# Design review: a minibinder for a MoaD family protein

The target is a MoaD family protein from Bacillales.

Target sequence: MQIKVFANFREICGGKSVTLDLTPPQTVASVLDALIDQYPPMKEELFTEQKTLKPLVHVFVNGQNIIHLDGLKTKVESKDEIALFPPVAGG

Starting binder sequence: LSILAQIALFEQELVRLANLGDKRGMRRTFKEFVRFVKRNAARITERDLRGVELIAQFMEYFLGSKEPDYQELMRIIEGIRERLRRQ

Computed backbone of the complex, before any changes:
């Protein structure tokens, strides 16, 4: 499964994408947990201390923002494209 | 026009073309936008440049999607611009 990362996430993840070896079934939540296991600094980049997704972090599955799907419970397969965008820095 | 004002005009043109469904026009205008930002990067604060580059990355992603939600793109771009203007 491949996750596209953008902006300063690329510096943390060392590239434009991250490949994760995950066995279905997966959700956005479980994919993000696996990403954090591989790149621990991503935890504070993606989640509040209350373990909610930061409001200005955008997560897309196949071009659709997960807020219009099932949020973190959105089901994902290995063929799905996941993209992560951070909030604007310095704000 | 200031550099930030010129950047805003490029962004408004991209939004207009997205509303029209003119993907060819959007790609052309996006290339011009990227070139303009690169030529003027030294005259933009690091914070503003990061914001503009983030906008460019959103545009590139949506232009490459099969089912792009351009209304969502427009909301995201407007939110980024609003944060850039608050300083």
């Amino acid at each position: 499964m491949q996750i596209k990362v953008f902006a300063n996430f690329r510096e943390i993840c060392g590239g434009k994408s991250v490949t994760l070896d995950l066995t279905p079934p997966q959700t956005v939540a479980s994919v993000l947990d696996a990403l954090i296991d591989q790149y621990p600094p991503m935890k504070e980049e993606l989640f509040t201390e209350q373990k909610t997704l930061k409001p200005l972090v955008h997560v897309f599955v196949n071009g659709q923002n997960i807020i219009h799907l099932d949020g973190l419970k959105t089901k994902v397969e290995s063929k799905d494209e996941i993209a992560l965008f951070p909030p604007v820095a310095g704000g | 026009l200031s550099i930030l004002a010129q950047i805003a005009l490029f962004e408004q043109e991209l939004v207009r073309l997205a509303n029209l469904g003119d993907k060819r026009g959007m790609r052309r205008t996006f290339k011009e936008f990227v070139r303009f930002v690169k030529r003027n990067a030294a005259r933009i604060t690091e914070r503003d440049l990061r914001g503009v580059e983030l906008i460019a990355q959103f545009m590139e992603y949506f232009l490459g999607s099969k089912e792009p939600d351009y209304q969502e793109l427009m909301r995201i771009i407007e939110g980024i611009r609003e944060r850039l203007r608050r300083q």

All structures and effects described here are computed predictions, plausible but untested by experiment.

## Helix 3 and the target's strands

The first mutant is Y61S/R83Y. In the starting design, which serves as the baseline, binder Tyr61 on helix 3 lies against target Phe6, Phe60, Gly63, Ala83 and Phe85, and hydrogen-bonds to Glu81 and the Gly63 backbone. Binder Arg83 on helix 4 rests on target Leu56 and Val88.

Benchmarked against the baseline, the mutant ranks far lower for predicted binding. It has no reliable bound structure. Serine probably cannot cover the hydrophobic patch that the ring covers, though the change at 83 may also contribute.

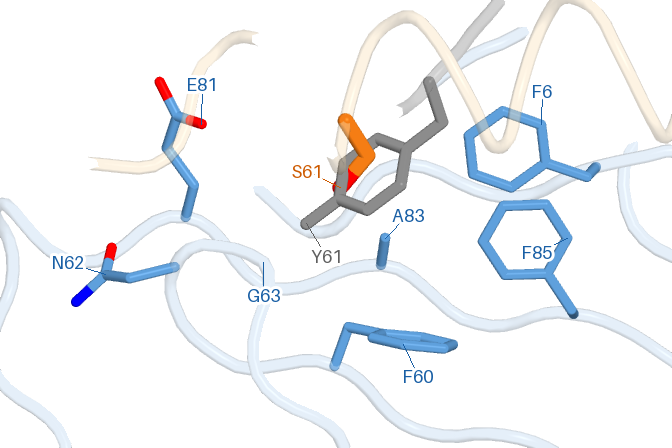
Y61S, with the old side chain in gray, the new one in orange, and target residues including Phe6, Phe60, Glu81 and Phe85 in blue. Only one of the repeated predictions is pictured each time, with dashes for its possible hydrogen bonds; the text counts only contacts that most of the models share.

Y61F/F62Y takes the hydroxyl off binder Tyr61 and adds one to Phe62, which touches target Phe60. Grafting the pair onto the baseline is predicted to loosen its grip. The model cannot place this mutant with confidence, but lost hydrogen bonds at 61 or a poorly accommodated hydroxyl at 62 could be responsible.

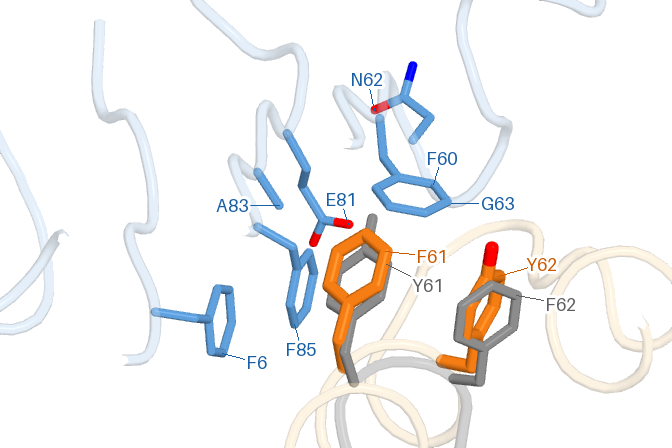
Y61F/F62Y beside target Phe6, Phe60, Gly63, Glu81 and Phe85.

## Helices 1 and 4

Q12E puts a negative charge on helix 1, where binder Gln12 has no stable target contact. With Q12E, predicted affinity stays about where it was, and the change is not kept. The glutamate also finds no partner, although binder Ile76 picks up a contact with target Phe60.

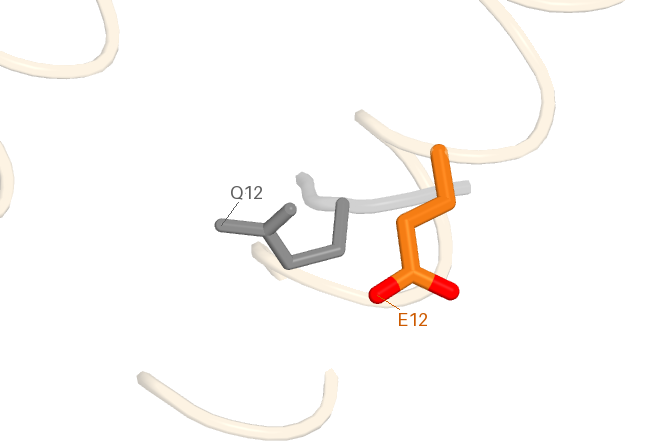
Q12E, with no target residue near enough to draw.

P68K/E72Q alters helix 4. Binder Pro68 makes no lasting contact, while Glu72 lies against target Asn65 and hydrogen-bonds to it and to His68. In this model, the pair appears to leave the binder far better at binding the target, and it becomes the baseline.

Neither new side chain holds the target steadily. Instead the binder shifts and helix 1 engages: its Glu11 meets target Val88, its Val15 meets target His58, and its Asn19 hydrogen-bonds to target Asn65. Binder Phe58 leaves target His58, and binder Tyr61 gives up target Phe60 and its bond to Gly63. The gain plausibly comes from this new seating, which cannot be assigned to either change alone.

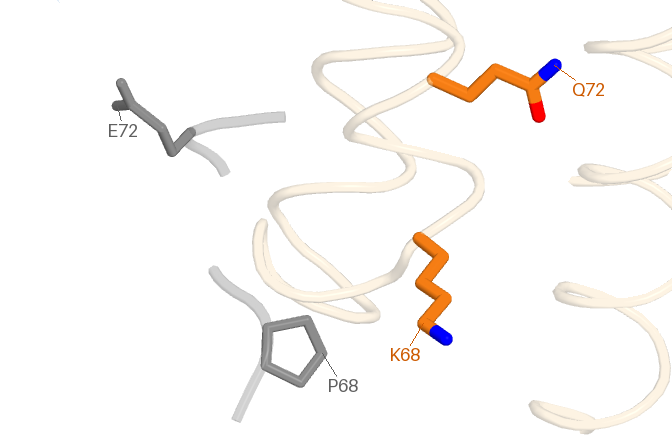
P68K/E72Q, with the old binder overlaid on the new pose and no target residue close enough to show.

## Helix 3 and the supporting fold

L54Y/Q57F introduces two rings. Binder Leu54 sits against target Ala7, Pro86 and Val88, while binder Gln57 touches target Arg10 and hydrogen-bonds to the Ala7 backbone. If the binder is given these changes, it is expected to bind far worse. No dependable complex emerges. Tyrosine may be too bulky for the leucine's site, and a phenylalanine side chain cannot make glutamine's hydrogen bond.

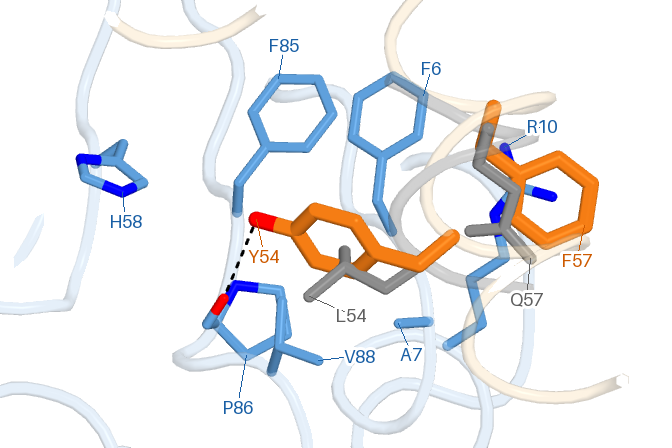
L54Y/Q57F among target Ala7, Arg10, Pro86 and Val88.

M26L replaces a helix 2 methionine that has no regular contact with the target. For this mutant, predicted binding strength shrinks sharply. The leucine also stays off the target, and binder Arg47 gains a hydrogen bond to the backbone of target Ala89. These contacts do not explain the loss; a branched side chain might disturb the binder's own packing.

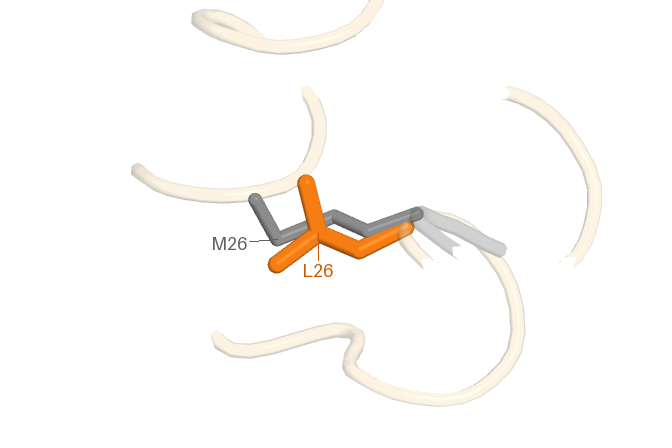
M26L, with no target residue within drawing range.

G21N/R50K changes a loop glycine and a helix 3 arginine, neither in steady contact with the target. Against the baseline, the mutant ranks far lower for modelled binding. Its placement is uncertain, so contacts offer no explanation, though the loop may need a backbone shape that glycine adopts more easily.

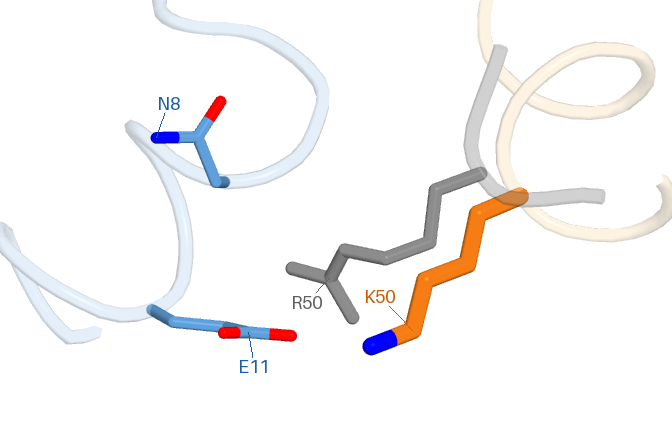
R50K near target Asn8 and Glu11.

## Helices 1 and 3 around target His58 and Phe60

Q12E returns on the shifted baseline, where binder Gln12 still lacks a stable partner. Grafting it on leaves the predicted grip essentially unchanged, and the baseline stands. The glutamate again makes no lasting contact, which fits the neutral result.

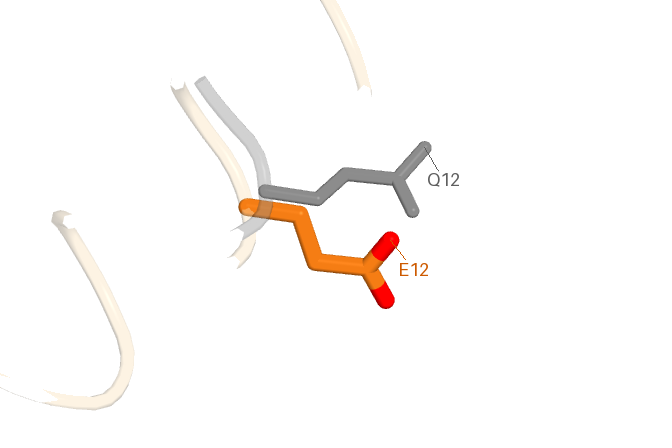
Q12E, with no target residue close enough to appear.

L4E/E11I changes two helix 1 residues. Binder Leu4 grazes target Val88, while binder Glu11 rests on that valine and hydrogen-bonds to target His58. With both changes, computed affinity falls steeply.

The new Glu4 touches target Ala89. Binder Ile11 keeps the valine contact but cannot hydrogen-bond to the histidine, and binder Asn19 loses its bond to target Asn65. The cost may lie in charge beside a nonpolar loop, or in giving up polar contacts without added packing at 11.

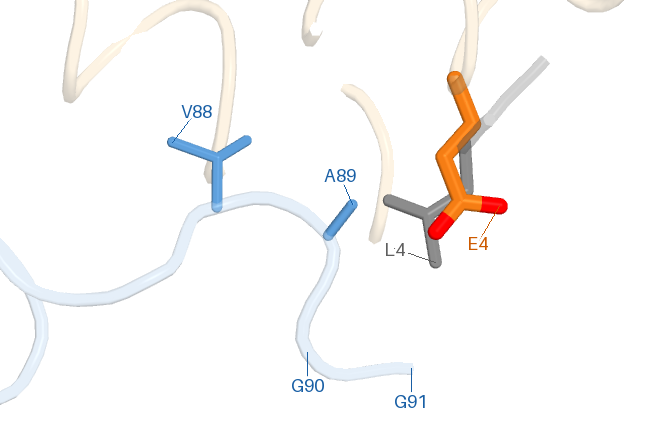
L4E beside target Val88, Ala89, Gly90 and Gly91.

R50K/F58Y changes binder Arg50, which has no fixed partner, and binder Phe58, which lies on target Phe60 and Phe85. In this model, the pair appears to leave the binder far worse at binding.

Tyr58 keeps both ring contacts and adds target His58, but the binder moves. Its Tyr61 regains target Phe60 and Gly63, while helix 1 loses contacts with target Val88, His58 and Asn65. This resembles a reversal of the earlier shift, suggesting that helix 1 engagement is worth more than the recovered contacts.

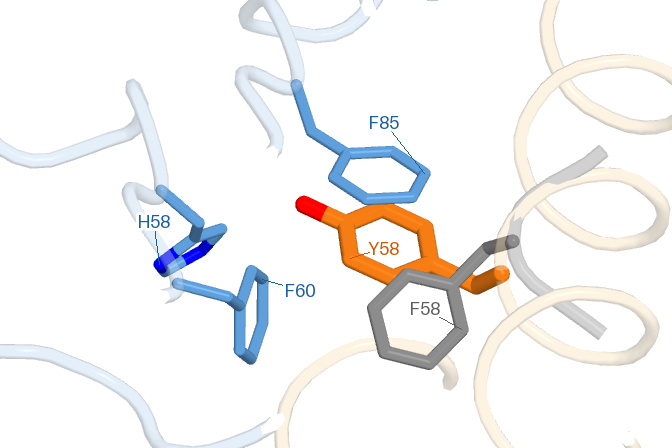
F58Y with target His58, Phe60 and Phe85.

F58Y/F62W enlarges both binder Phe58, on target Phe60 and Phe85, and binder Phe62, on target Phe60 and Gly63. Given these changes, the binder is predicted to bind far worse. The model settles on no trustworthy arrangement, perhaps because two larger side chains crowd the same target ring.

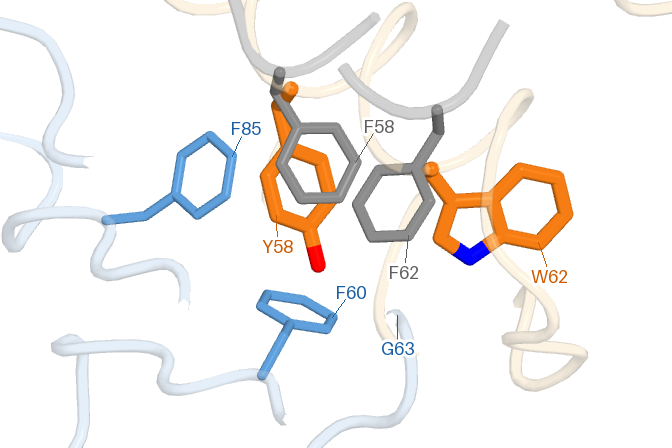
F58Y/F62W with target Phe60, Gly63 and Phe85.

Q12E/A18R/R50K changes two positions on helix 1 and one on helix 3, none in sustained contact with the target. For this mutant, predicted binding strength grows greatly, and all three changes enter the baseline.

Binder Arg18 lies against target Phe60 and hydrogen-bonds to the Gly63 backbone, a combination suited to a long side chain with a polar tip. Binder Glu12 brushes target Leu56, binder Phe62 adds target Phe85, and Lys50 remains free. The arginine offers the most visible explanation, but no mutant tests it alone.

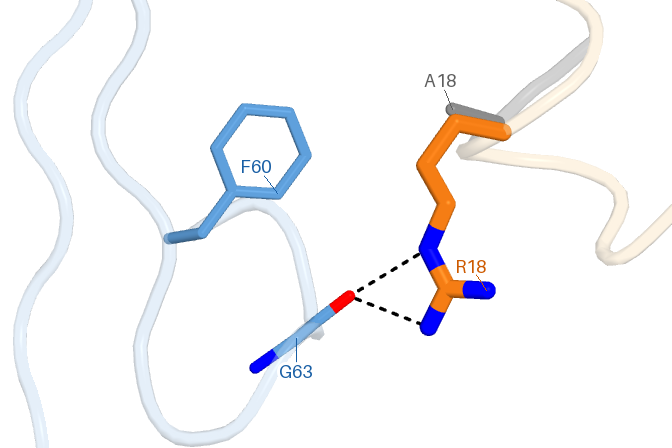
A18R beside target Phe60 and Gly63.

N19Q/G51W/F62Y enlarges three residues. Binder Asn19 touches target Asn65 and His68, hydrogen-bonding to the former; binder Gly51 skims target Val88; and binder Phe62 meets target Phe60, Gly63 and Phe85.

Benchmarked against the baseline, the mutant ranks far lower for predicted binding. Its bound geometry is unresolved. Tryptophan may not fit where glycine sits, glutamine may overshoot its partner, or the added hydroxyl may sit badly among the target's rings.

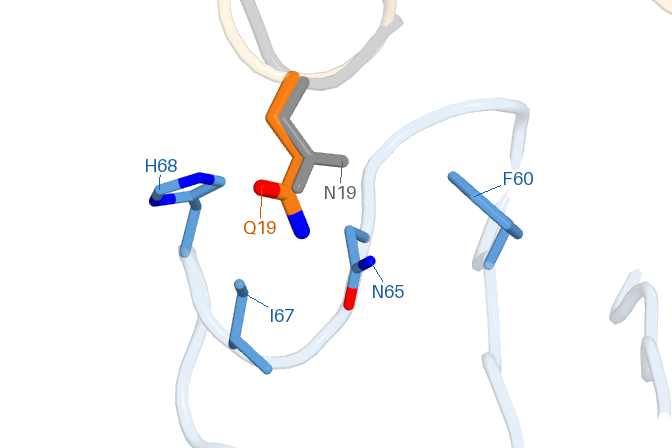
N19Q, with the mutant overlaid on the earlier design's pose, near target Phe60, Asn65, Ile67 and His68.

## Helix 4 and the surface around target Phe85 and Val88

G79R adds a charged side chain to helix 4, where binder Gly79 has no consistent target contact. Grafting it onto the baseline leaves the modelled grip about the same, and it is not carried forward. The arginine finds no partner and presumably faces solvent.

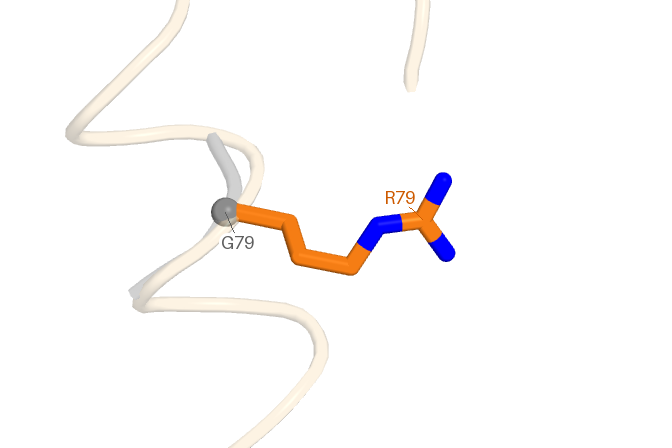
G79R, with no target residue near enough to include.

E11F replaces binder Glu11, which in this baseline rests on target Val88 without a hydrogen bond to His58. With E11F, predicted affinity rises, and the mutant becomes the baseline.

Phe11 spans target His58, Phe85 and Val88, although binder Tyr61 loses a contact with target Lys4. This change is tested alone, so the gain belongs to it. A broad ring probably suits this largely nonpolar patch better than a carboxylate, which is costly to remove from water.

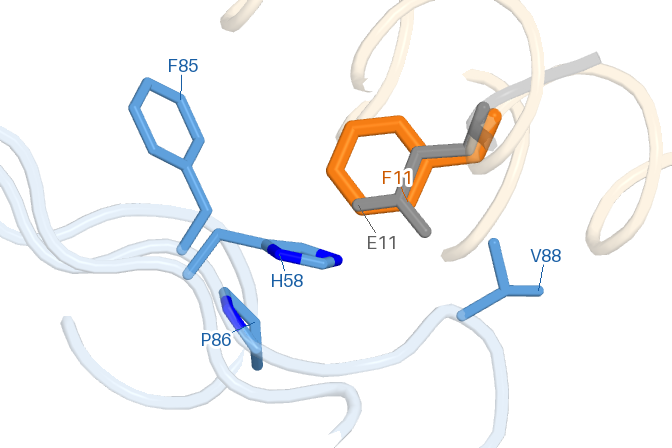
E11F among target His58, Phe85, Pro86 and Val88.

F11V/R18S/F58L shortens three side chains. Binder Phe11 covers target His58, Phe85 and Val88; binder Arg18 holds target Phe60 and Gly63; and binder Phe58 meets target Phe60 and Phe85. In this model, the changes appear to leave the binder far worse at binding.

Val11 retains only target Val88, Ser18 hardly reaches target Phe60 and lacks the hydrogen bond, and Leu58 retains only target Phe85. Binder Ile7, Tyr61 and Phe62 also lose contacts. Reduced reach is the likely cause, though each change's share is unknown.

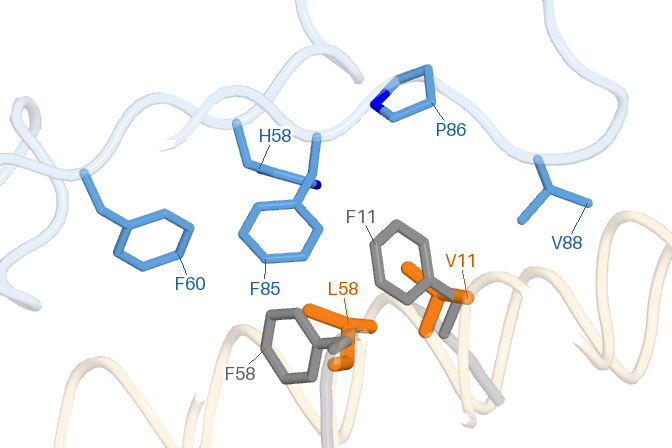
F11V/F58L with target His58, Phe60, Phe85 and Val88.

L54V/F58V changes binder Leu54, on target Ala7, Pro86 and Val88, and binder Phe58, on target Phe60 and Phe85. If given both valines, the binder is predicted to bind worse.

Val54 keeps the same partners, while Val58 trades target Phe60 for Phe6. Binder Gln57 gains a hydrogen bond to target Arg10, but binder Leu4 and Phe62 lose target Val88 and Gly63, respectively. Valine may fill these sites less fully, and it is also a poorer helix former.

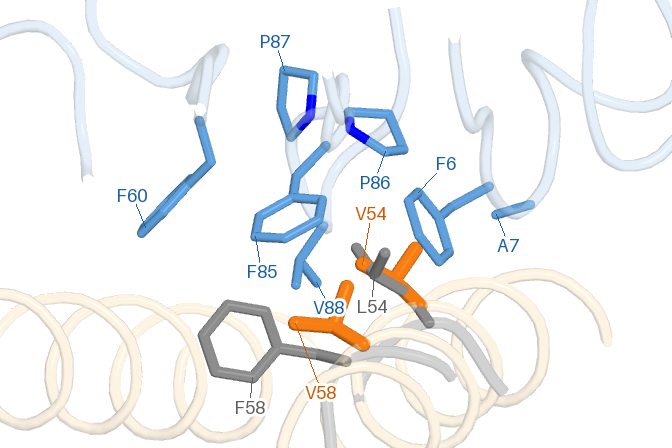
L54V/F58V among target Phe6, Ala7, Phe60, Phe85, Pro86 and Val88.

I7P replaces a helix 1 isoleucine that leans on target Val88. For this mutant, predicted binding strength shrinks. Pro7 only grazes the valine and binder Leu4 loses it, although binder Arg47 picks up target Gly90. Proline offers less reach and lacks a backbone amide hydrogen, so it probably unsettles the helix as well.

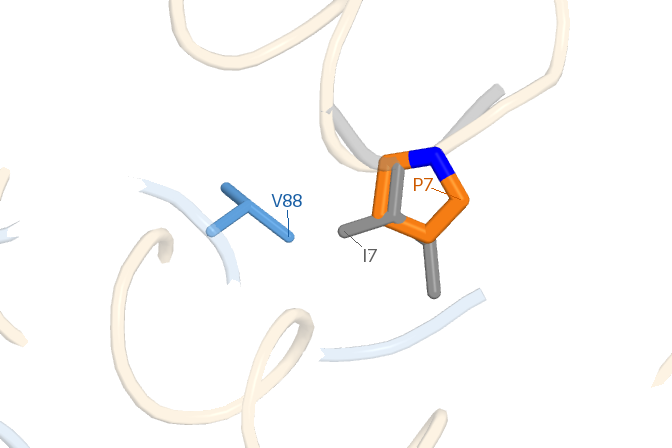
I7P beside target Val88.

## The interface as a whole

The best design carries E11F/Q12E/A18R/R50K/P68K/E72Q. It is predicted to bind far better than the starting design, and its interface is modelled with confidence.

Final binder sequence: LSILAQIALFFEELVRLRNLGDKRGMRRTFKEFVRFVKRNAARITERDLKGVELIAQFMEYFLGSKEKDYQQLMRIIEGIRERLRRQ

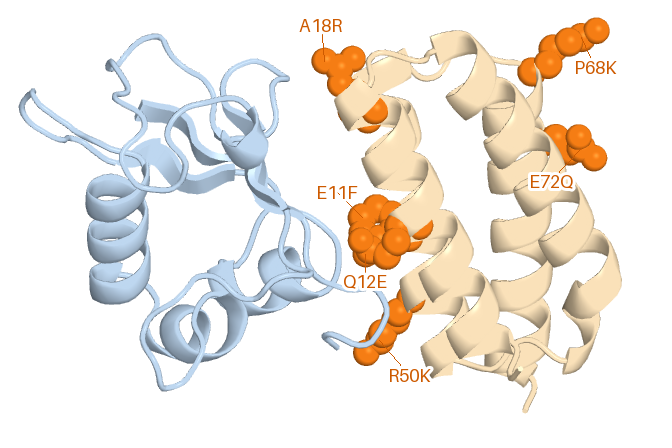
The whole final complex, with the target in pale blue, the binder in pale orange, and side chains that differ from the start as orange spheres.

The predictions favor a binder that presents helices 1 and 3 together. At the center, aromatic side chains at binder positions 11, 58, 61 and 62 cover the target's Phe6, His58, Phe60 and Phe85. Phenylalanine is favored at 11, 58 and 62, and tyrosine at 61, where it hydrogen-bonds to target Glu81. Binder Leu4, Ile7, Ala8 and Leu54 supply aliphatic packing around target Val88.

Around this center, the favored design uses polar side chains long enough to reach their partners. Binder Glu12 bonds to target His58, binder Arg18 to the target's Gly63 backbone, binder Asn19 to target Asn65, and binder Gln57 to the target's Ala7 backbone. Binder Lys68 and Gln72 are worth keeping as a pair, and Met26 appears to matter despite having no steady target contact.

The predictions argue directly against proline at binder position 7 and leucine at 26. They also disfavor shrinking the central rings, enlarging 58 or 62, adding aromatic bulk at 51, 54 or 57, and placing an acid at 4, although those warnings all come from combined changes.